Mutating a nanobody against a DUF503 protein

The target was a DUF503 domain-containing protein from an unclassified Spirochaetota bacterium, and the sequence used may be just one domain of it. The site spanned a helix, a neighboring strand and the loop between them. Every structure and outcome here is a computed prediction, and none was measured in an assay.

Target sequence: MKVLVSKLVFIIPYSSSLKDKRNIIRAIKDRVWSKFRASISEVEEQNSIQRAVLGLVYVSNDSKLLESLLSKIIDMLETSFPGLIHDYEYYVETH

Starting nanobody: QVQLVESGGGSVQAGGSLRLSCAASGRTISDYNMAWFRQAPGKERENVAVIRAVGDSAYYAESVKGRFTISRDNAKNTVYLQMNSLKPEDTAVYYCAAIRPGRLSRDNLSAYDYWGQGTQVTVSS

Computed backbone of the complex, before any changes:
Amino acid sequence: MKVLVSKLVFIIPYSSSLKDKRNIIRAIKDRVWSKFRASISEVEEQNSIQRAVLGLVYVSNDSKLLESLLSKIIDMLETSFPGLIHDYEYYVETH
Amino acid sequence: QVQLVESGGGSVQAGGSLRLSCAASGRTISDYNMAWFRQAPGKERENVAVIRAVGDSAYYAESVKGRFTISRDNAKNTVYLQMNSLKPEDTAVYYCAAIRPGRLSRDNLSAYDYWGQGTQVTVSS
């Protein structure tokens, strides 16, 4: 069993309140779930107005499929929310 | 170990173009996320562009978006920065950097495993 584990850091320079950030993060989460059925939640920096850290996981038996899935998620996010991804890190864990 | 060597720097008039090259040796860079950073006198080193190993998608600093293009040629083990519509504000030492494929960072200098020694770009009015 292979598990994709990723942490994605977003910087949203036009966000002026926690409400603005939460609306943008909700849109990101909804799009990722809708298109890819990947589990995603804000996991750090909940009190930051312009910075968010989202955790993402997905299960498969194929490491290449998981890496391809993350690549497609990142490509979609750059199309729908351009320039917001600042950092990411991922691992494929075997269990 | 990966060694990175930048070239293609020099002096150019405002509005001109330059193409920087970052030749890698020791290991193939096809699996690395690659970046360009720059440091102007009296300023902190800042990210200019990042190119992902997978899919070749790229990220740019807002100050260079639409003017600069990062690309890679895995057959030549080389990364490029095409700089168009150059401004005096683009004057800096430009550095190439590589980060392992499981990570991408746009501004955390310590995340990058390998650095070149830099090439000077000077843009005169």

Residues are numbered sequentially along each chain, without an antibody numbering scheme. The target's helix presented E67, S71, I74, D75 and E78, mostly to the nanobody's CDR2 loop. Beyond I85, the target's strand ran from H86 through D87, Y88 and E89 to Y90, alongside the nanobody's CDR3. Each mutant was built on the best design so far, the incumbent, and compared with it.

The first mutation was L104V in CDR3. The leucine lay against the target's Y88, and their backbones were hydrogen bonded. The mutant scored below the incumbent, and no reliable binding pose emerged. Valine is shorter and branches close to the backbone, so it may have been unable to reproduce leucine's fit against the ring.

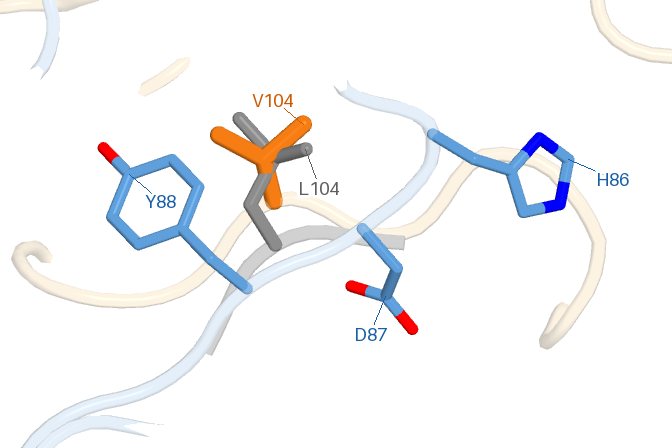
L104V near the target's H86, D87 and Y88, with the old side chain in gray, the new one in orange and target residues in blue. Only one of the repeated predictions is pictured each time, with dashes for its possible hydrogen bonds; the description keeps to bonds found in a majority of the models.

G102F added a side chain to a CDR3 glycine whose backbone was hydrogen bonded to that of the target's Y90. The ranking hardly moved, so the incumbent stayed. The phenylalanine kept the bond and rested against Y90, while the nanobody's S57 gained a hydrogen bond to the target's D75. There seemed to be room for a ring, but little reward.

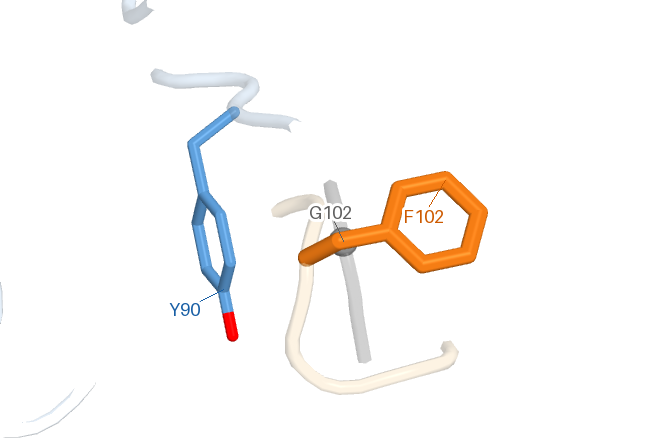
G102F beside the target's Y90.

R52M replaced a CDR2 arginine that formed a salt bridge with the target's D75, hydrogen bonded to S71 and Y88, and leaned on I74. It ranked about level with the incumbent and was not kept. The pose shifted, placing methionine against S71 and Y90. The nanobody's D31, N33 and V54 found the target's K64, Y90 and E67, respectively, while G102 and L104 lost their backbone bonds to the strand and R103 left E89. The new contacts may have offset the losses.

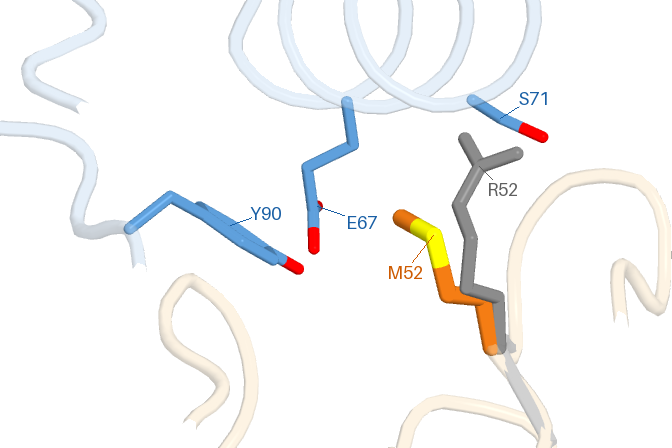
R52M with the target's E67, S71 and Y90, the old binder overlaid on the new pose.

L104P put proline in place of the leucine that contacted the target's Y88 through both side chain and backbone. This mutant ranked far lower and could not be placed with confidence. Proline lacks a backbone NH and restricts the chain's shape, either of which could disrupt pairing with a strand.

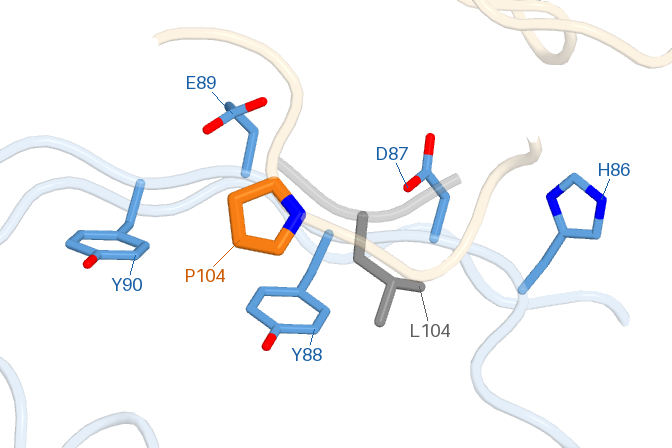
L104P alongside the target's H86 through Y90.

V54L lengthened a CDR2 valine that only grazed the target's S71. The mutant was predicted to bind more tightly and became the incumbent. Leucine also just brushed S71, although the nanobody's S57 now rested against the target's E78. The loop may have settled a little differently, but the leucine's own contacts did not explain the gain.

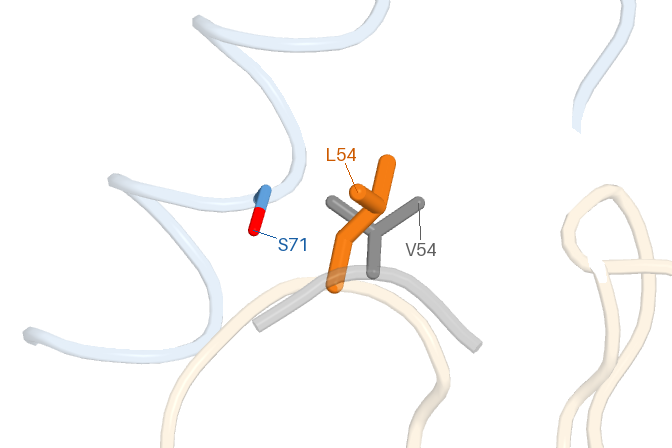
V54L next to the target's S71.

G102F was then tried on the new incumbent, where the glycine still shared a backbone hydrogen bond with the target's Y90. It scored about the same and was set aside. Again the bond survived and the ring met Y90, suggesting that this extra contact was worth little in either background.

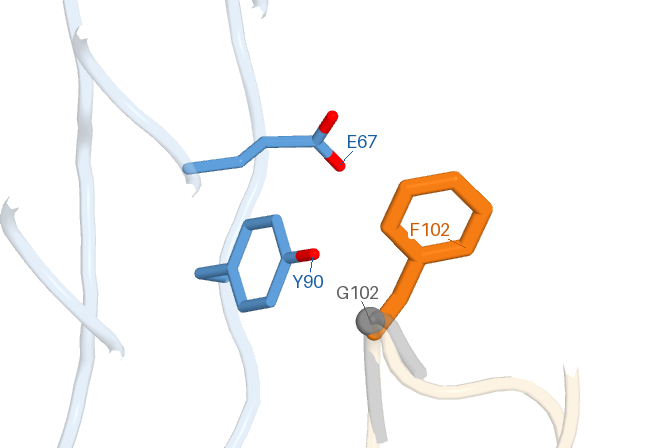
G102F with the target's E67 and Y90.

R52A cut back the arginine that lay against the target's I74 and Y88 and paired with D75. The mutant ranked far worse, with no dependable pose. Alanine offers neither charge nor reach. Since uncharged methionine had been tolerated in a shifted pose, losing the long side chain probably mattered as well as losing the salt bridge.

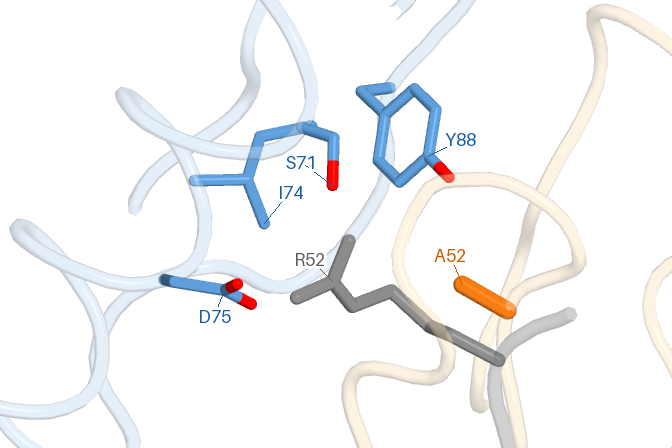
R52A among the target's S71, I74, D75 and Y88.

Y59F and P101I came together. In CDR2, Y59 touched and hydrogen bonded to the target's E78, while in CDR3, P101 skimmed Y90. The pair scored above the incumbent and replaced it. F59 lay against E78 and I85, and I101 remained at the fringe of Y90. The nanobody's L54 now nestled against E67 and S71, and R52 bonded to the S71 backbone. A more hydrophobic residue may suit the patch by I85, but neither mutation could be credited alone.

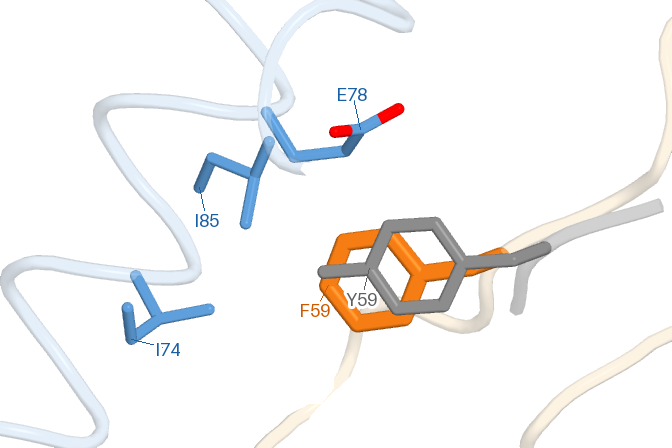
Y59F with the target's I74, E78 and I85.

L104N swapped the leucine on the target's Y88 for a polar residue of similar size. Predicted binding was far weaker, and the pose was uncertain. Asparagine can still make backbone hydrogen bonds, so the result suggested that a hydrophobic side chain against the ring mattered too.

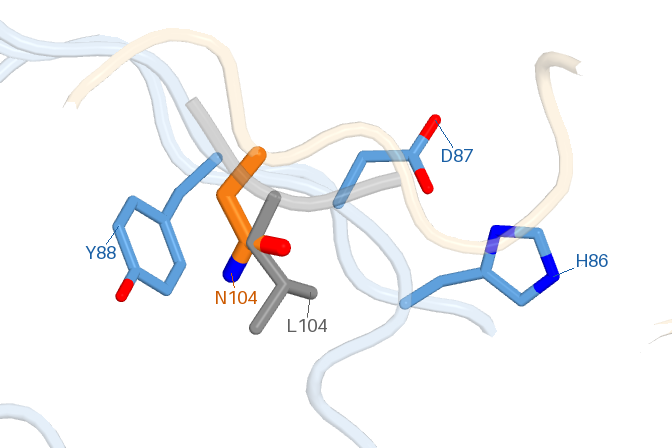
L104N, overlaid on the earlier design's pose, near the target's H86, D87 and Y88.

R52F was combined with F59Y. The arginine had contacted the target's S71, I74, D75 and Y88, and the phenylalanine E78 and I85. The double mutant scored far below the incumbent and yielded no trustworthy pose. A rigid ring at 52 could not pair with D75, and the hydroxyl restored at 59 may have fitted poorly, but their effects could not be separated.

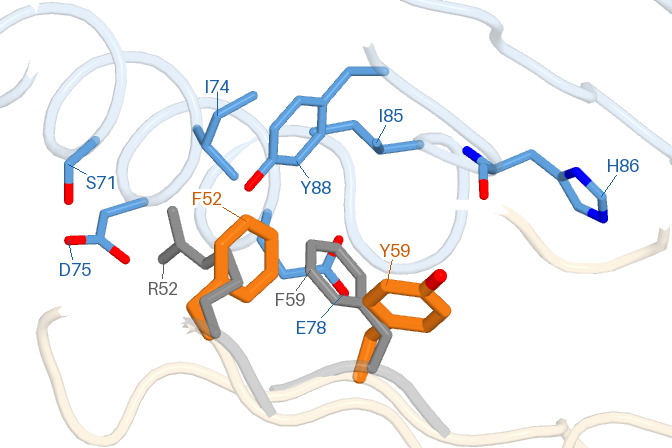
R52F and F59Y, overlaid on the earlier design's pose, with target residues including D75, E78, I85 and Y88.

R106K exchanged one positive CDR3 residue for another. The arginine lay along the target's H86, bonded to the backbones of I85 and H86, and used its own backbone to bond to D87. The ranking was essentially unchanged, and the incumbent stayed. Lysine kept all but the D87 bond, so arginine's particular head group appeared dispensable.

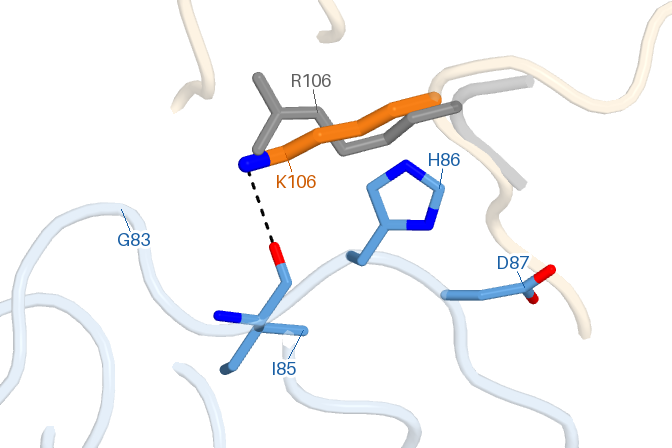
R106K with the target's G83, I85, H86 and D87.

S57A removed the hydroxyl from a CDR2 serine that touched the target's E78 and hydrogen bonded to D75 through both side chain and backbone. It ranked higher and was carried forward. Alanine kept the backbone bond and the E78 contact, though the nanobody's L54 and G55 lost backbone bonds to S71. The contacts did not account for the improvement. Perhaps the hydroxyl's bond had not repaid the cost of shedding water.

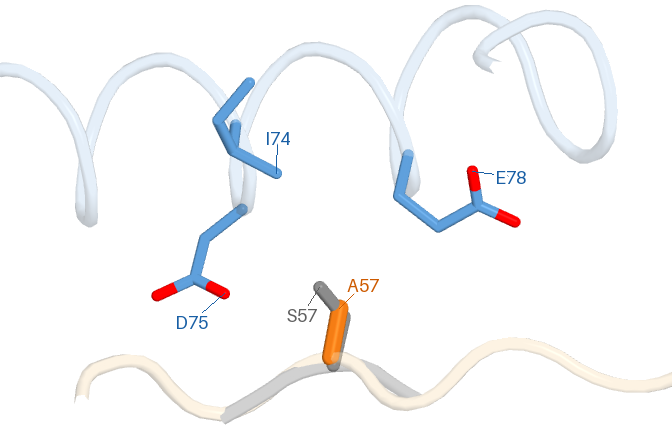
S57A with the target's I74, D75 and E78.

F59M traded the ring lying against the target's E78 and I85 for a flexible chain. The mutant was predicted to bind more tightly and took over as incumbent. Methionine touched the same residues, the nanobody's L54 and G55 regained their bonds to S71, and A57 closed against D75. A more pliable hydrophobic side chain probably let CDR2 sit closer to the helix.

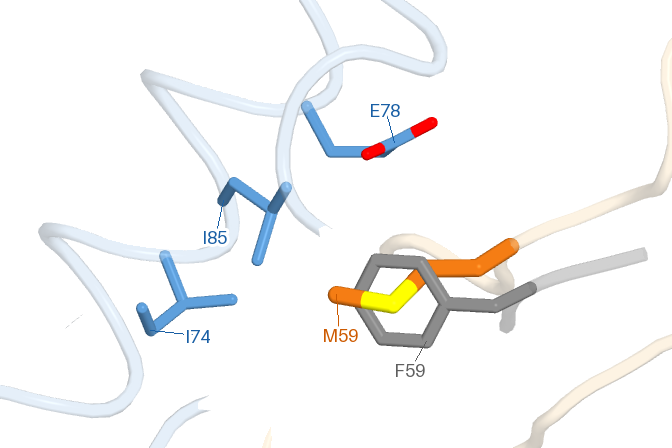
F59M with the target's I74, E78 and I85.

M59Y restored the original tyrosine where methionine met the target's E78 and I85. It ranked far lower, and no convincing pose was found. Tyrosine had been accommodated in the starting design, so its effect apparently depended on context. With the other mutations in place, a rigid ring with a polar tip may no longer have fitted.

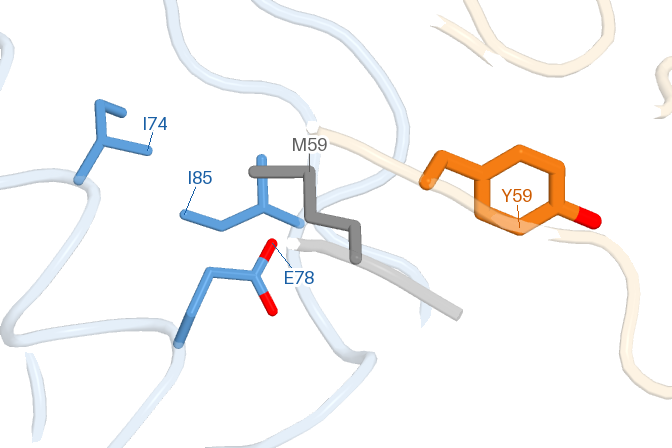
M59Y with the target's I74, E78 and I85.

R52H and L54N were made together. R52 contacted the target's S71, I74, D75 and Y88, while L54 lay against E67 and S71 and bonded to S71 through its backbone. The mutant ranked far worse. Histidine touched and hydrogen bonded to Y88 but made no salt bridge, and asparagine found no lasting contact. The nanobody's G55 and D56 also lost their backbone bonds to S71 and D75. CDR2 seemed to have loosened from the helix, through either mutation or both.

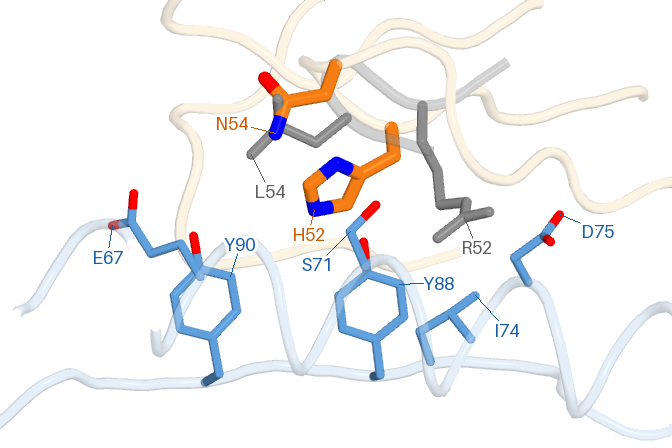
R52H and L54N with the target's E67, S71, I74, D75, Y88 and Y90.

S105N enlarged a CDR3 serine that hydrogen bonded to the target's D87. The mutant scored far below the incumbent. Asparagine touched D87 without the bond, and the nanobody's R106 lost its backbone pairing with H86, although R103 gained contact with E89. The larger residue probably nudged CDR3 out of alignment with the strand.

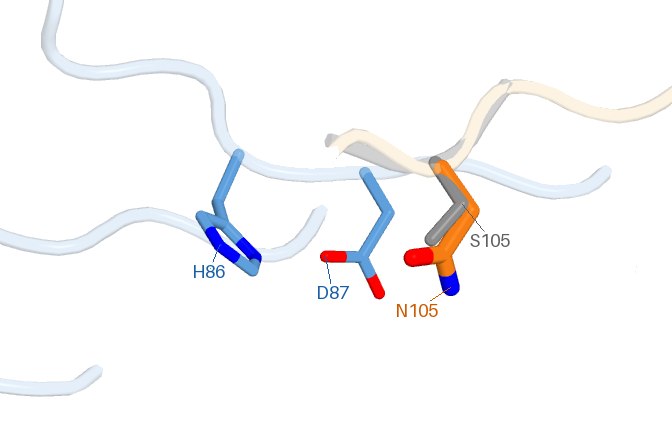
S105N beside the target's H86 and D87.

L104F offered an aromatic ring in place of the leucine on the target's Y88. It was predicted to bind more weakly. Phenylalanine kept the backbone bond and spread across H86, D87 and Y88, and the nanobody's R106 gained a salt bridge to E78 and a bond to the I85 backbone. However, L54 and G55 lost their bonds to S71. The extra bulk may have improved local contact at the expense of CDR2's seating.

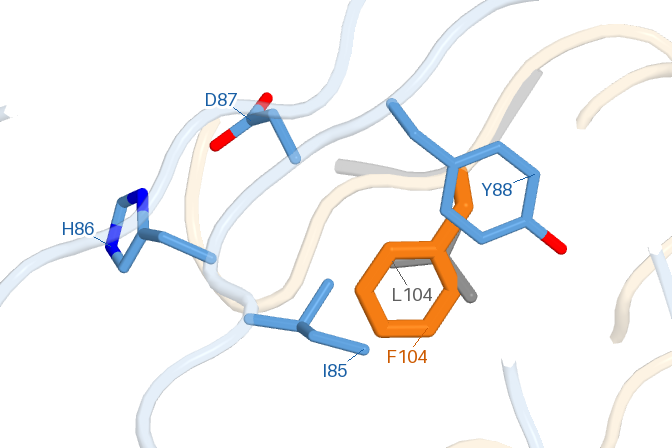
L104F with the target's I85, H86, D87 and Y88.

G55Y was paired with M59F, both in CDR2. The glycine's backbone bonded to the target's S71, and the methionine touched E78 and I85. The pair ranked far lower, without a credible pose. Phenylalanine had already ranked below methionine at 59, and tyrosine at 55 may have crowded the helix, but how much each contributed was unclear.

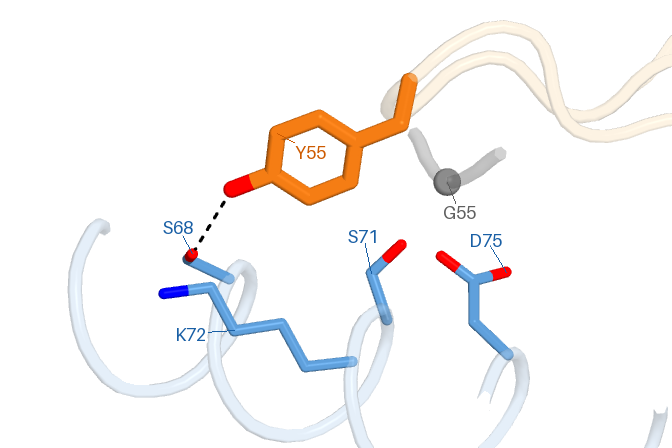
G55Y with the target's S68, S71, K72 and D75.

G55D placed an acidic side chain on the glycine that bonded to the target's S71. Predicted binding was far weaker. The aspartate sat near the target's likewise negative D75, and the nanobody's L54 and D56 lost their backbone bonds to S71 and D75. Repulsion was a likely factor, though this close approach may leave little room for any side chain.

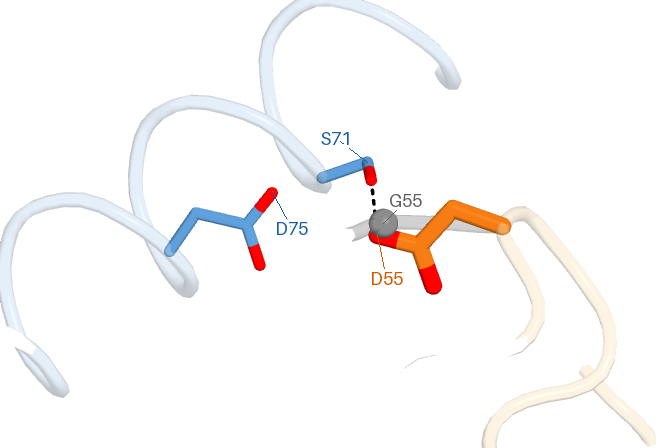
G55D near the target's S71 and D75.

The best design overall was the incumbent established by F59M. It carried V54L, S57A, Y59M and P101I relative to the start, ranked far better, and had a confidently predicted interface.

Final nanobody: QVQLVESGGGSVQAGGSLRLSCAASGRTISDYNMAWFRQAPGKERENVAVIRALGDAAMYAESVKGRFTISRDNAKNTVYLQMNSLKPEDTAVYYCAAIRIGRLSRDNLSAYDYWGQGTQVTVSS

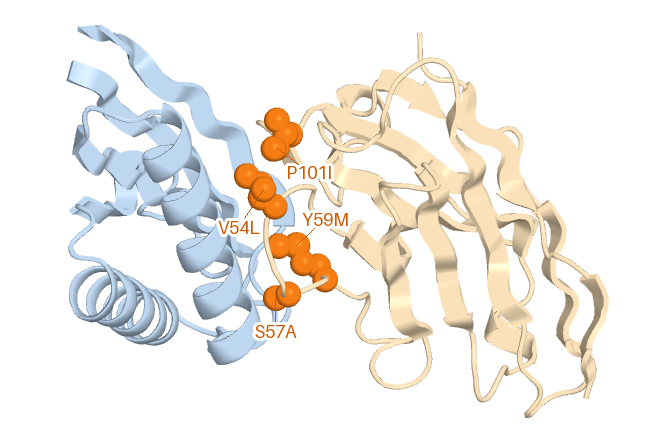
The whole final complex, with the target in pale blue, the nanobody in pale orange and side chains that differ from the start as orange spheres.

Along this target's strand, the predictions favored backbone pairing from the nanobody's 102, 104 and 106 to Y90, Y88 and H86. Position 104 wanted leucine against Y88, since shorter, polar, aromatic and proline replacements all ranked lower. Serine at 105 suited D87, and D107 bonded to H86, though it was never varied. Lysine at 106 and phenylalanine at 102 were tolerated without gain.

Along the helix, the predictions favored a long side chain at 52, with arginine reaching I74 and Y88 and pairing with D75. Methionine matched it only in a shifted pose. They also favored leucine at 54 by E67 and S71, glycine at 55, alanine at 57 by D75 and E78, and flexible methionine at 59 against E78 and I85. The changes to avoid were truncating 52, adding negative charge at 55, putting asparagine at 105, returning a ring to 59, and adding bulk that drew the CDR2 backbone away from S71 and D75.